Scientist: A phenylalanine in a loop marks the site on our target, a ribonuclease PIN domain-containing protein from Candidatus Marsarchaeota.

The target sequence is MRKDEMMKKSHVLVLDTPAIIKGYLQPTFNYTTQLVINEINRIADFDPSYLMALVEVLEFDKDSFNQVKKVAIDSGDFWVLSYTDLSVLALANQLKQQGFFTSVASDDYALLNVANFLGLNALMVTNKKPDFRLIKWRWYCPVCGYKKTLGLKVCPECGSPLKRSPCKL

The starting 76-residue minibinder is NYGLTNEELVPLFARVEIRVKEDPDFRKELKDFFARKGLSYDDYLRAKAAGDIRKMQRLQEAIYDFAMEQYKKARQ

Backbone model:
């Protein structure tokens, strides 16, 4: 194998739970977090051994996680993402900052929206031609008009659920 | 990759990885293959524990090469 071809194989793929379950893998350089493994292990009547043979579990650092959190808050996606989702993004962000061409595979639009803001290569597992427009979400109360987007899901003025709408980037 | 698609390569490589885990003679073949390339399977384990991704990738590529060599032998 030539060195130029080795550089192509430096393309790393970070996977969330649905991506692994659906076998969205490449032959090598498949990575995930322990939190994803924990989710997979909770699935009844599922033996992950075959799929996990090609997936390496890596640690993510707190600095990358904090960067991801800030980007997700700014995009308005933070409150619809699980801690596991954030770990996937943190690992991918970390690998990108280490100089790898890093892809993230998921079927979660919010996860992939944050991935795009982080400059990662977002891959939709279940849609061959996804329309990945960059979206910033603004949260507001439809009952009383509260418009601060300080990470709340419930209006602090009236207790009604907040809604989200796209806003200008 | 001898014209193999990703759908064909993934199962092939998964079987190799599983066999390395379960078959001591096959695992010895892999260790000997690593030695011929100046690599060590123990170095792979240490690189993973240390989070040394680039060293992990050198060893992952050697595993890829080993798997393709096994595939080529099976075609003969």
């Amino acid at each position: 194998m030539r060195k130029d071809e080795m550089m192509k194989k430096s393309h790393v793929l970070v996977l969330d739970t649905p991506a692994i379950i659906k076998g969205y893998l490449q032959p090598t350089f498949n990575y995930t977090t322990q939190l994803v493994i924990n989710e997979i292990n909770r699935i009844a009547d599922f033996d992950p051994s075959y799929l996990m043979a090609l997936v390496e579990v890596l640690e993510f650092d707190k600095d990358s996680f904090n960067q991801v959190k800030k980007v997700a808050i700014d995009s308005g996606d933070f409150w619809v993402l699980s801690y596991t989702d954030l770990s996937v993004l943190a690992l991918a962000n970390q690998l990108k900052q280490q100089g790898f061409f890093t892809s993230v595979a998921s079927d979660d639009y919010a996860l992939l929206n944050v991935a795009n803001f982080l400059g990662l290569n977002a891959l939709m597992v279940t849609n061959k031609k996804p329309d990945f427009r960059l979206i910033k979400w603004r949260w507001y109360c439809p009952v009383c008009g509260y418009k601060k987007t300080l990470g709340l899901k419930v209006c602090p003025e009236c207790g009604s659920p907040l809604k989200r709408s796209p806003c200008k980037l | 990759n001898y014209g193999l698609t990703n759908e064909e390569l993934v199962p092939l490589f998964a079987r190799v990885e599983i066999r390395v885990k379960e078959d001591p003679d096959f695992r010895k073949e892999l260790k000997d293959f690593f030695a011929r390339k100046g690599l060590s399977y123990d170095d792979y384990l240490r690189a993973k524990a240390a989070g040394d991704i680039r060293k992990m990738q050198r060893l992952q590529e050697a595993i890829y090469d080993f798997a393709m060599e096994q595939y080529k032998k099976a075609r003969q």

How do they meet?

Colleague: Binder helix 4 covers that phenylalanine, F29, while helix 1 lies along target P27, Y50 and L54. All structures and binding changes here are computed, not measured.

Scientist: The first round is P11I/K48N/Q57I/Y64W. Binder P11 grazes target Y50, K48 salt-bridges target E56, Q57 touches target F29 and F100, and Y64 meets target P27. Is the predicted hold tighter?

Colleague: Seemingly not; it loosens. I11 rests on Y50, I57 adds target V12 and Y31, and W64 adds target K3 and T28. N48 keeps only a hydrogen bond to E56, but no mutation can be blamed individually.

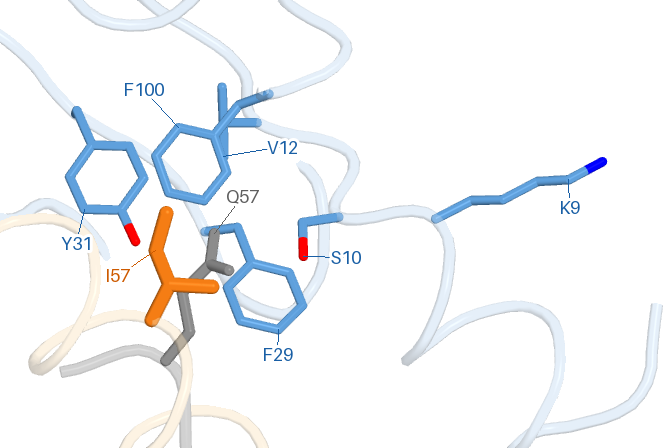
Q57I near target V12, F29, Y31 and F100, with the old side chain gray, the new orange and target residues blue. The close-ups each come from a single predicted structure, whose polar contacts are dashed; some don't hold up in repeat predictions, and the text doesn't count them.

Scientist: Is predicted binding impaired by K48H alone, replacing helix 3's partner for target E56?

Colleague: No, it's preserved, and the starting design stays. H48 hydrogen-bonds to the backbone of target V57, perhaps offsetting the lost salt bridge.

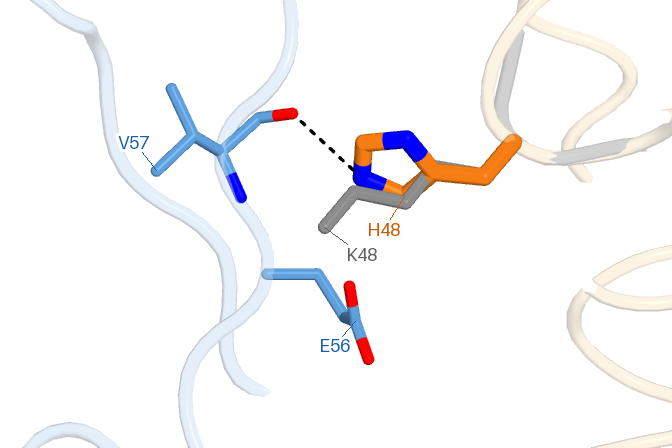
K48H beside target E56 and V57.

Scientist: On helix 4, Q60 touches target F29 and hydrogen-bonds to target Y31. How does Q60Y affect the computed favourability of binding?

Colleague: It goes up greatly, making this the best design so far. Y60 lies against target T28 and F29, and binder I53 also gains F29. Burying a broad aromatic ring probably outweighs the hydrogen bonds lost here and between binder Y44 and target E56.

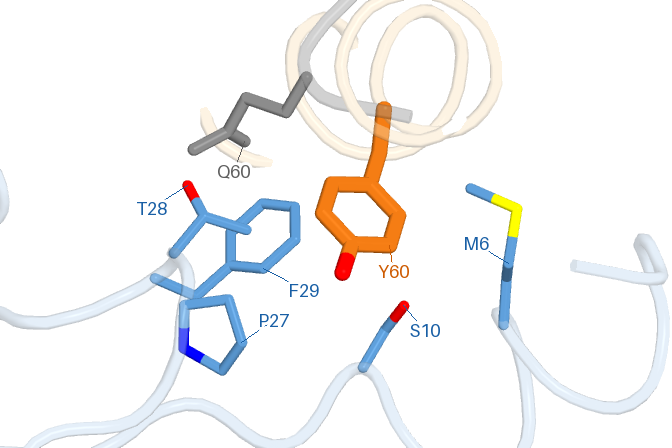
Q60Y near target T28 and F29, with the old binder laid onto the new pose.

Scientist: R15, on helix 1, has no lasting target contact. Predict the consequence of R15E for engagement.

Colleague: Probably no change, so it is not kept. E15 finds no partner either, which may be why reversing the charge matters little.

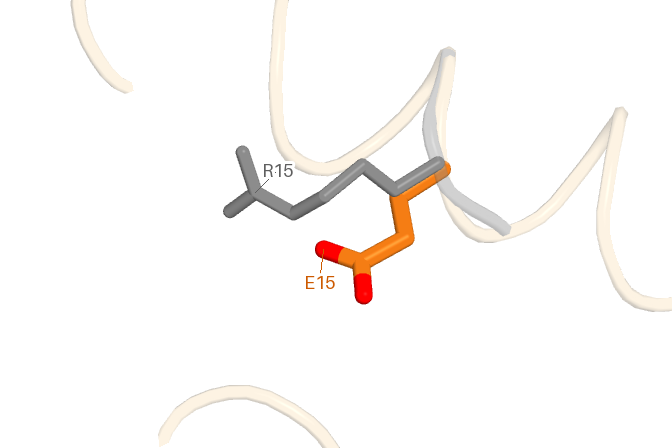
R15E, with no target residue close enough to draw.

Scientist: On helix 1, P11 only brushes target Y50. Can P11F out-bind the best design so far?

Colleague: No, it ties in the prediction, and proline stays. F11 leans on Y50 and hydrogen-bonds to it through the backbone, but these added contacts bring no evident benefit.

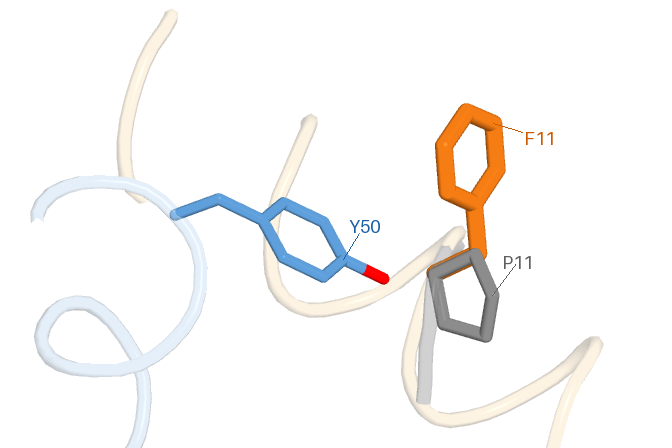
P11F beside target Y50.

Scientist: Binder K48 still pairs with target E56. Would you expect K48Q to loosen the hold?

Colleague: Yes, the predicted hold loosens sharply, and no reliable bound arrangement emerges. Losing the charge pair may contribute, but histidine is tolerated in the starting design, so the particular replacement or the surrounding interface probably matters too.

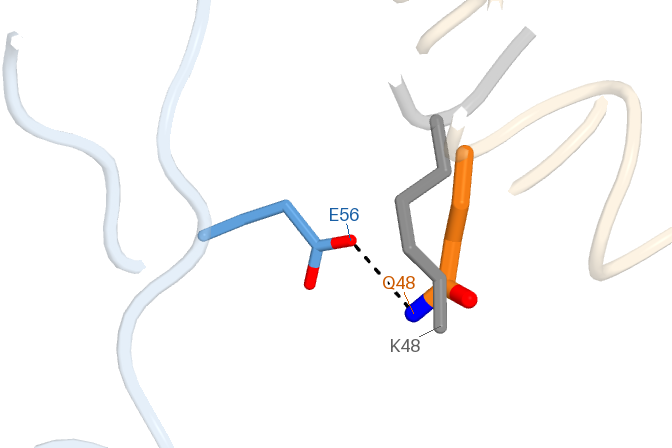
K48Q beside target E56.

Scientist: Next is N1Y/F13A/Y60Q/D65V. Binder F13 touches target P27 and L54, Y60 touches target T28 and F29, and N1 and D65 lack stable partners. Does this variant hold on more tightly?

Colleague: Seemingly not; its modelled grip is far looser, and the binder shifts. Q60 regains its hydrogen bond to target Y31, A13 hardly reaches the surface, and Y1 and V65 stay unengaged. Removing two interface rings is the likely cost.

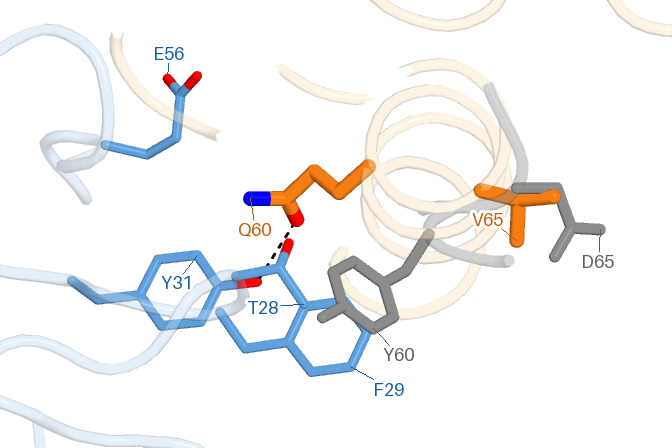
Y60Q/D65V with target T28, F29, Y31 and E56, the old binder overlaid on the new pose.

Scientist: On helix 1, N6 touches target Q26, P11 skims target Y50, and E17 skims target A53 and L54. Is binding impaired by N6H/P11K/E17M?

Colleague: Not at all; predicted binding is enhanced, and all three carry forward. H6 adds target M1 and a hydrogen bond to target L25's backbone, K11 lies against Y50, and M17 remains marginal. Helix 1 may sit more snugly, though the credit belongs to the set.

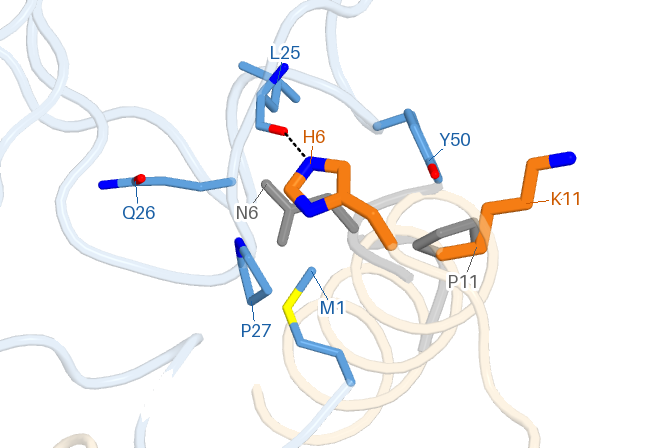
N6H/P11K with target M1, L25, Q26 and Y50.

Scientist: A47, on helix 3, makes no persistent target contact. How does A47V affect the thermodynamics of binding?

Colleague: Computed favourability is essentially unaffected, so alanine stays. Valine's extra bulk apparently finds nothing on the target to cover.

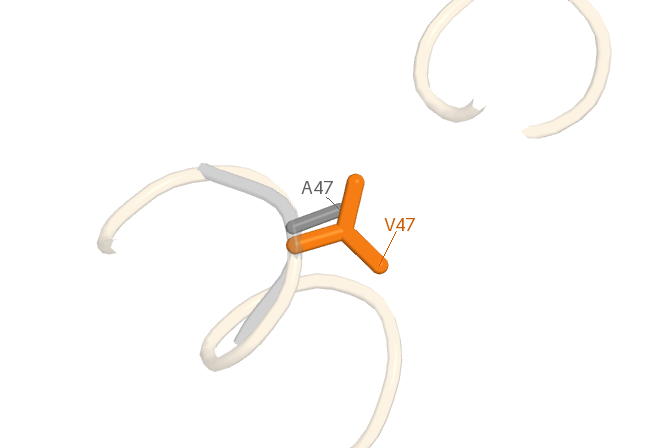
A47V, with no target residue within drawing range.

Scientist: Binder H6 contacts target M1, L25 and Q26, M56 grazes target F29, and Y60 now covers target M7, T28 and F29. What do you predict for H6D/M56K/Y60S?

Colleague: Probably weaker engagement. D6 merely brushes M1, and S60 retains only F29. K56 meets F29 and salt-bridges target E56, but binder K48 loses its own bridge. The binder seems to swap one charge pair for another while giving up packing.

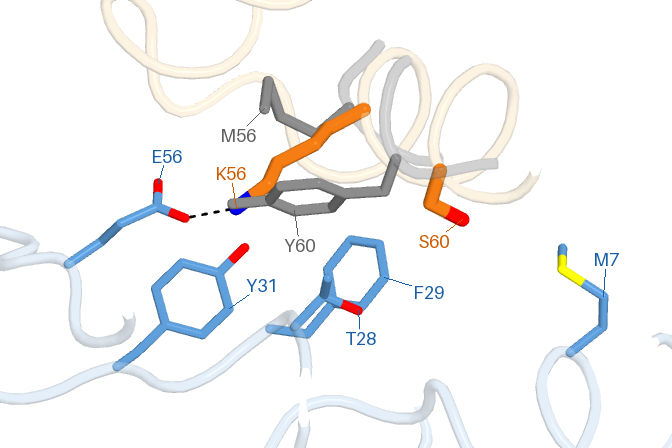
Y60S/M56K near target M7, T28, F29 and E56.

Scientist: K28, on helix 2, has no regular target partner. Can K28Q out-bind the best design so far?

Colleague: No, a tie is predicted, and lysine stays. Q28 is equally unengaged, so this charge seems unimportant to the interface.

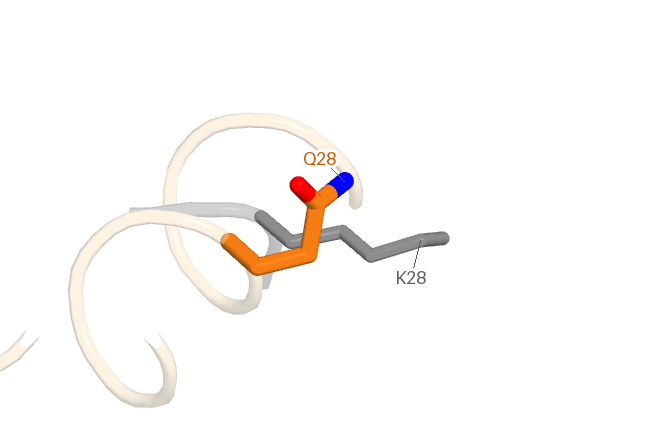
K28Q, with no target residue near enough to show.

Scientist: Binder N1 hydrogen-bonds to target M1's backbone, L9 touches target M1 and P27, and I53 nestles among target V12, F29, Y31, L95 and F100. Y60 sits as before. Would you expect N1Q/L9V/I53V/Y60R to loosen the hold?

Colleague: Yes, the modelled hold loosens greatly. Q1 and V9 lose M1, while V53 trades V12, F29 and Y31 for target L58. R60 gains hydrogen bonds and a salt bridge to target E56, but these apparently cannot replace the lost nonpolar packing.

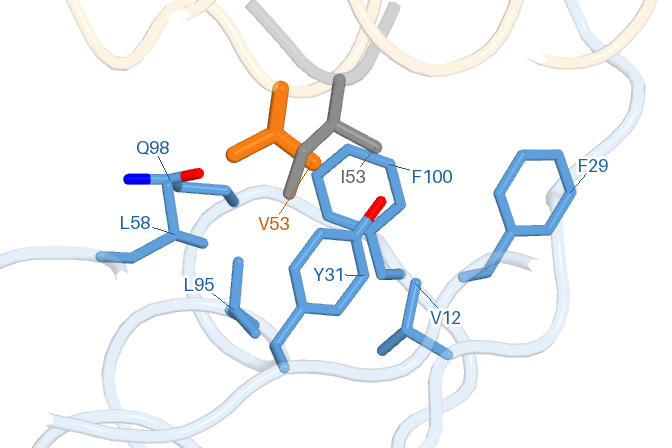
I53V among target V12, F29, Y31, L58, L95 and F100.

Scientist: Binder Q57 hydrogen-bonds to target S10 and touches target F29, while H6, I53 and Y60 have the partners already described. Does H6I/I53V/Q57Y/Y60F grip more tightly?

Colleague: Seemingly not; its predicted grip is much looser. Y57 hydrogen-bonds to the target backbone at M6, S10 and H11. However, I6 keeps only target M1, V53 loses target V12 and F29, and F60 loses target M7. Together those losses plausibly dominate.

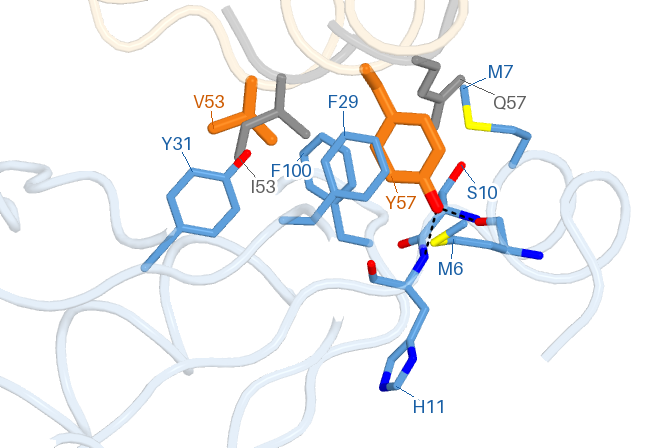
Q57Y/I53V near target M6, S10, H11, F29 and F100.

Scientist: Binder K11 rests on target Y50, I18 on target Y50 and A53, and Q57 contacts target S10 and F29. Is binding impaired by K11E/I18E/Q57M?

Colleague: Yes, impaired in the prediction. E11 hydrogen-bonds to Y50, and M57 reaches target F100 but loses the S10 hydrogen bond. E18 scarcely meets Y50 or A53, and a carboxylate may suit that largely nonpolar patch poorly.

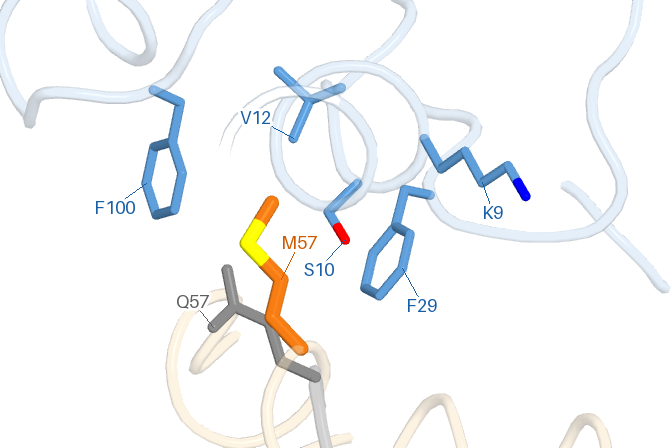
Q57M near target S10, F29 and F100.

Scientist: Binder L9 touches target M1 and P27, while I53 and Y60 both engage target F29 and its neighbours. How does L9D/I53M/Y60F affect computed favourability?

Colleague: It goes down steeply. The binder cannot be placed with confidence, so contacts offer no explanation. Putting a charge against methionine and proline could be costly, but that is conjecture.

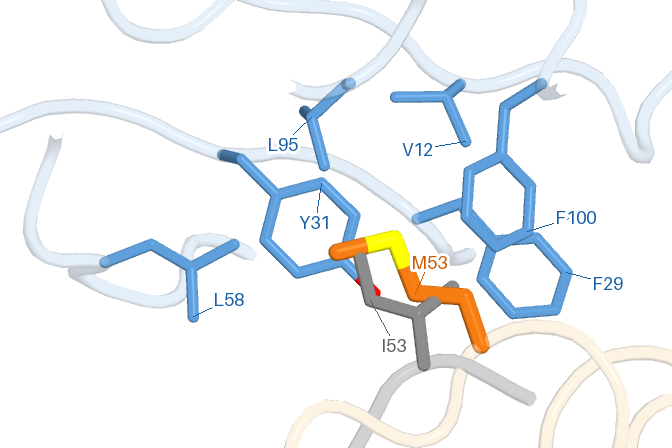
I53M among target V12, F29, Y31, L95 and F100.

Scientist: Binder Q57 still contacts target S10 and F29. F33 on helix 2, and R58 and L59 on helix 4, lack stable target contacts. Predict the consequence of F33H/Q57I/R58P/L59F.

Colleague: Probably stronger engagement, and all four are kept. I57 touches F29 without the S10 hydrogen bond, and the others remain unengaged. The contacts don't explain the gain. Proline might reshape helix 4, but nothing isolates its effect.

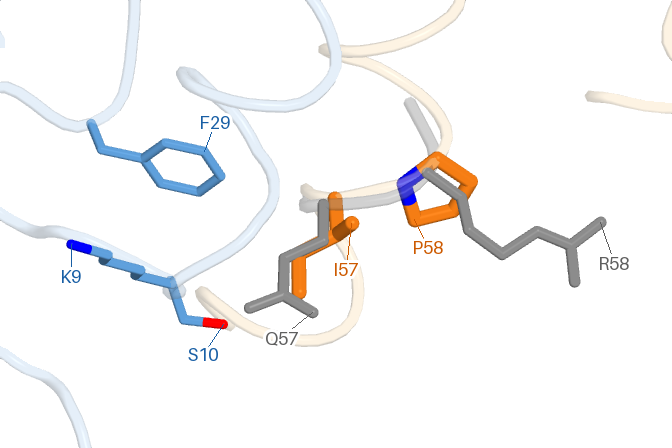
Q57I/R58P near target K9, S10 and F29.

Scientist: Which design is best overall?

Colleague: The one carrying N6H/P11K/E17M/F33H/Q57I/R58P/L59F/Q60Y, with a confidently modelled interface and far better predicted binding than the start.

Its sequence is NYGLTHEELVKLFARVMIRVKEDPDFRKELKDHFARKGLSYDDYLRAKAAGDIRKMIPFYEAIYDFAMEQYKKARQ

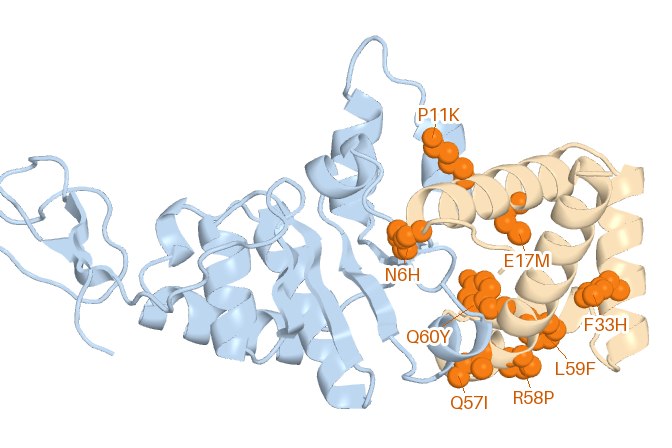
The final complex, with the target pale blue, the binder pale orange and side chains differing from the start as orange spheres.

Scientist: What does this target want from a binder?

Colleague: The predictions favour broad packing around target F29. Tyrosine at binder position 60 gives the only gain traced to a single mutation, and isoleucine at 53 fills the neighbouring hydrophobic patch. Every round replacing either fares worse, though always alongside other mutations.

Along helix 1, they favour nonpolar L9, F13 and I18 against the target surface spanning P27, L54 and Y50, with H6 hydrogen-bonding to the target backbone. At binder position 48, they favour keeping lysine opposite target E56 and avoiding glutamine.

They also argue against shrinking or charging the side chains that carry the packing, since new polar contacts repeatedly fail to compensate. Single mutations away from the interface, at binder positions 15, 28 and 47, make little predicted difference.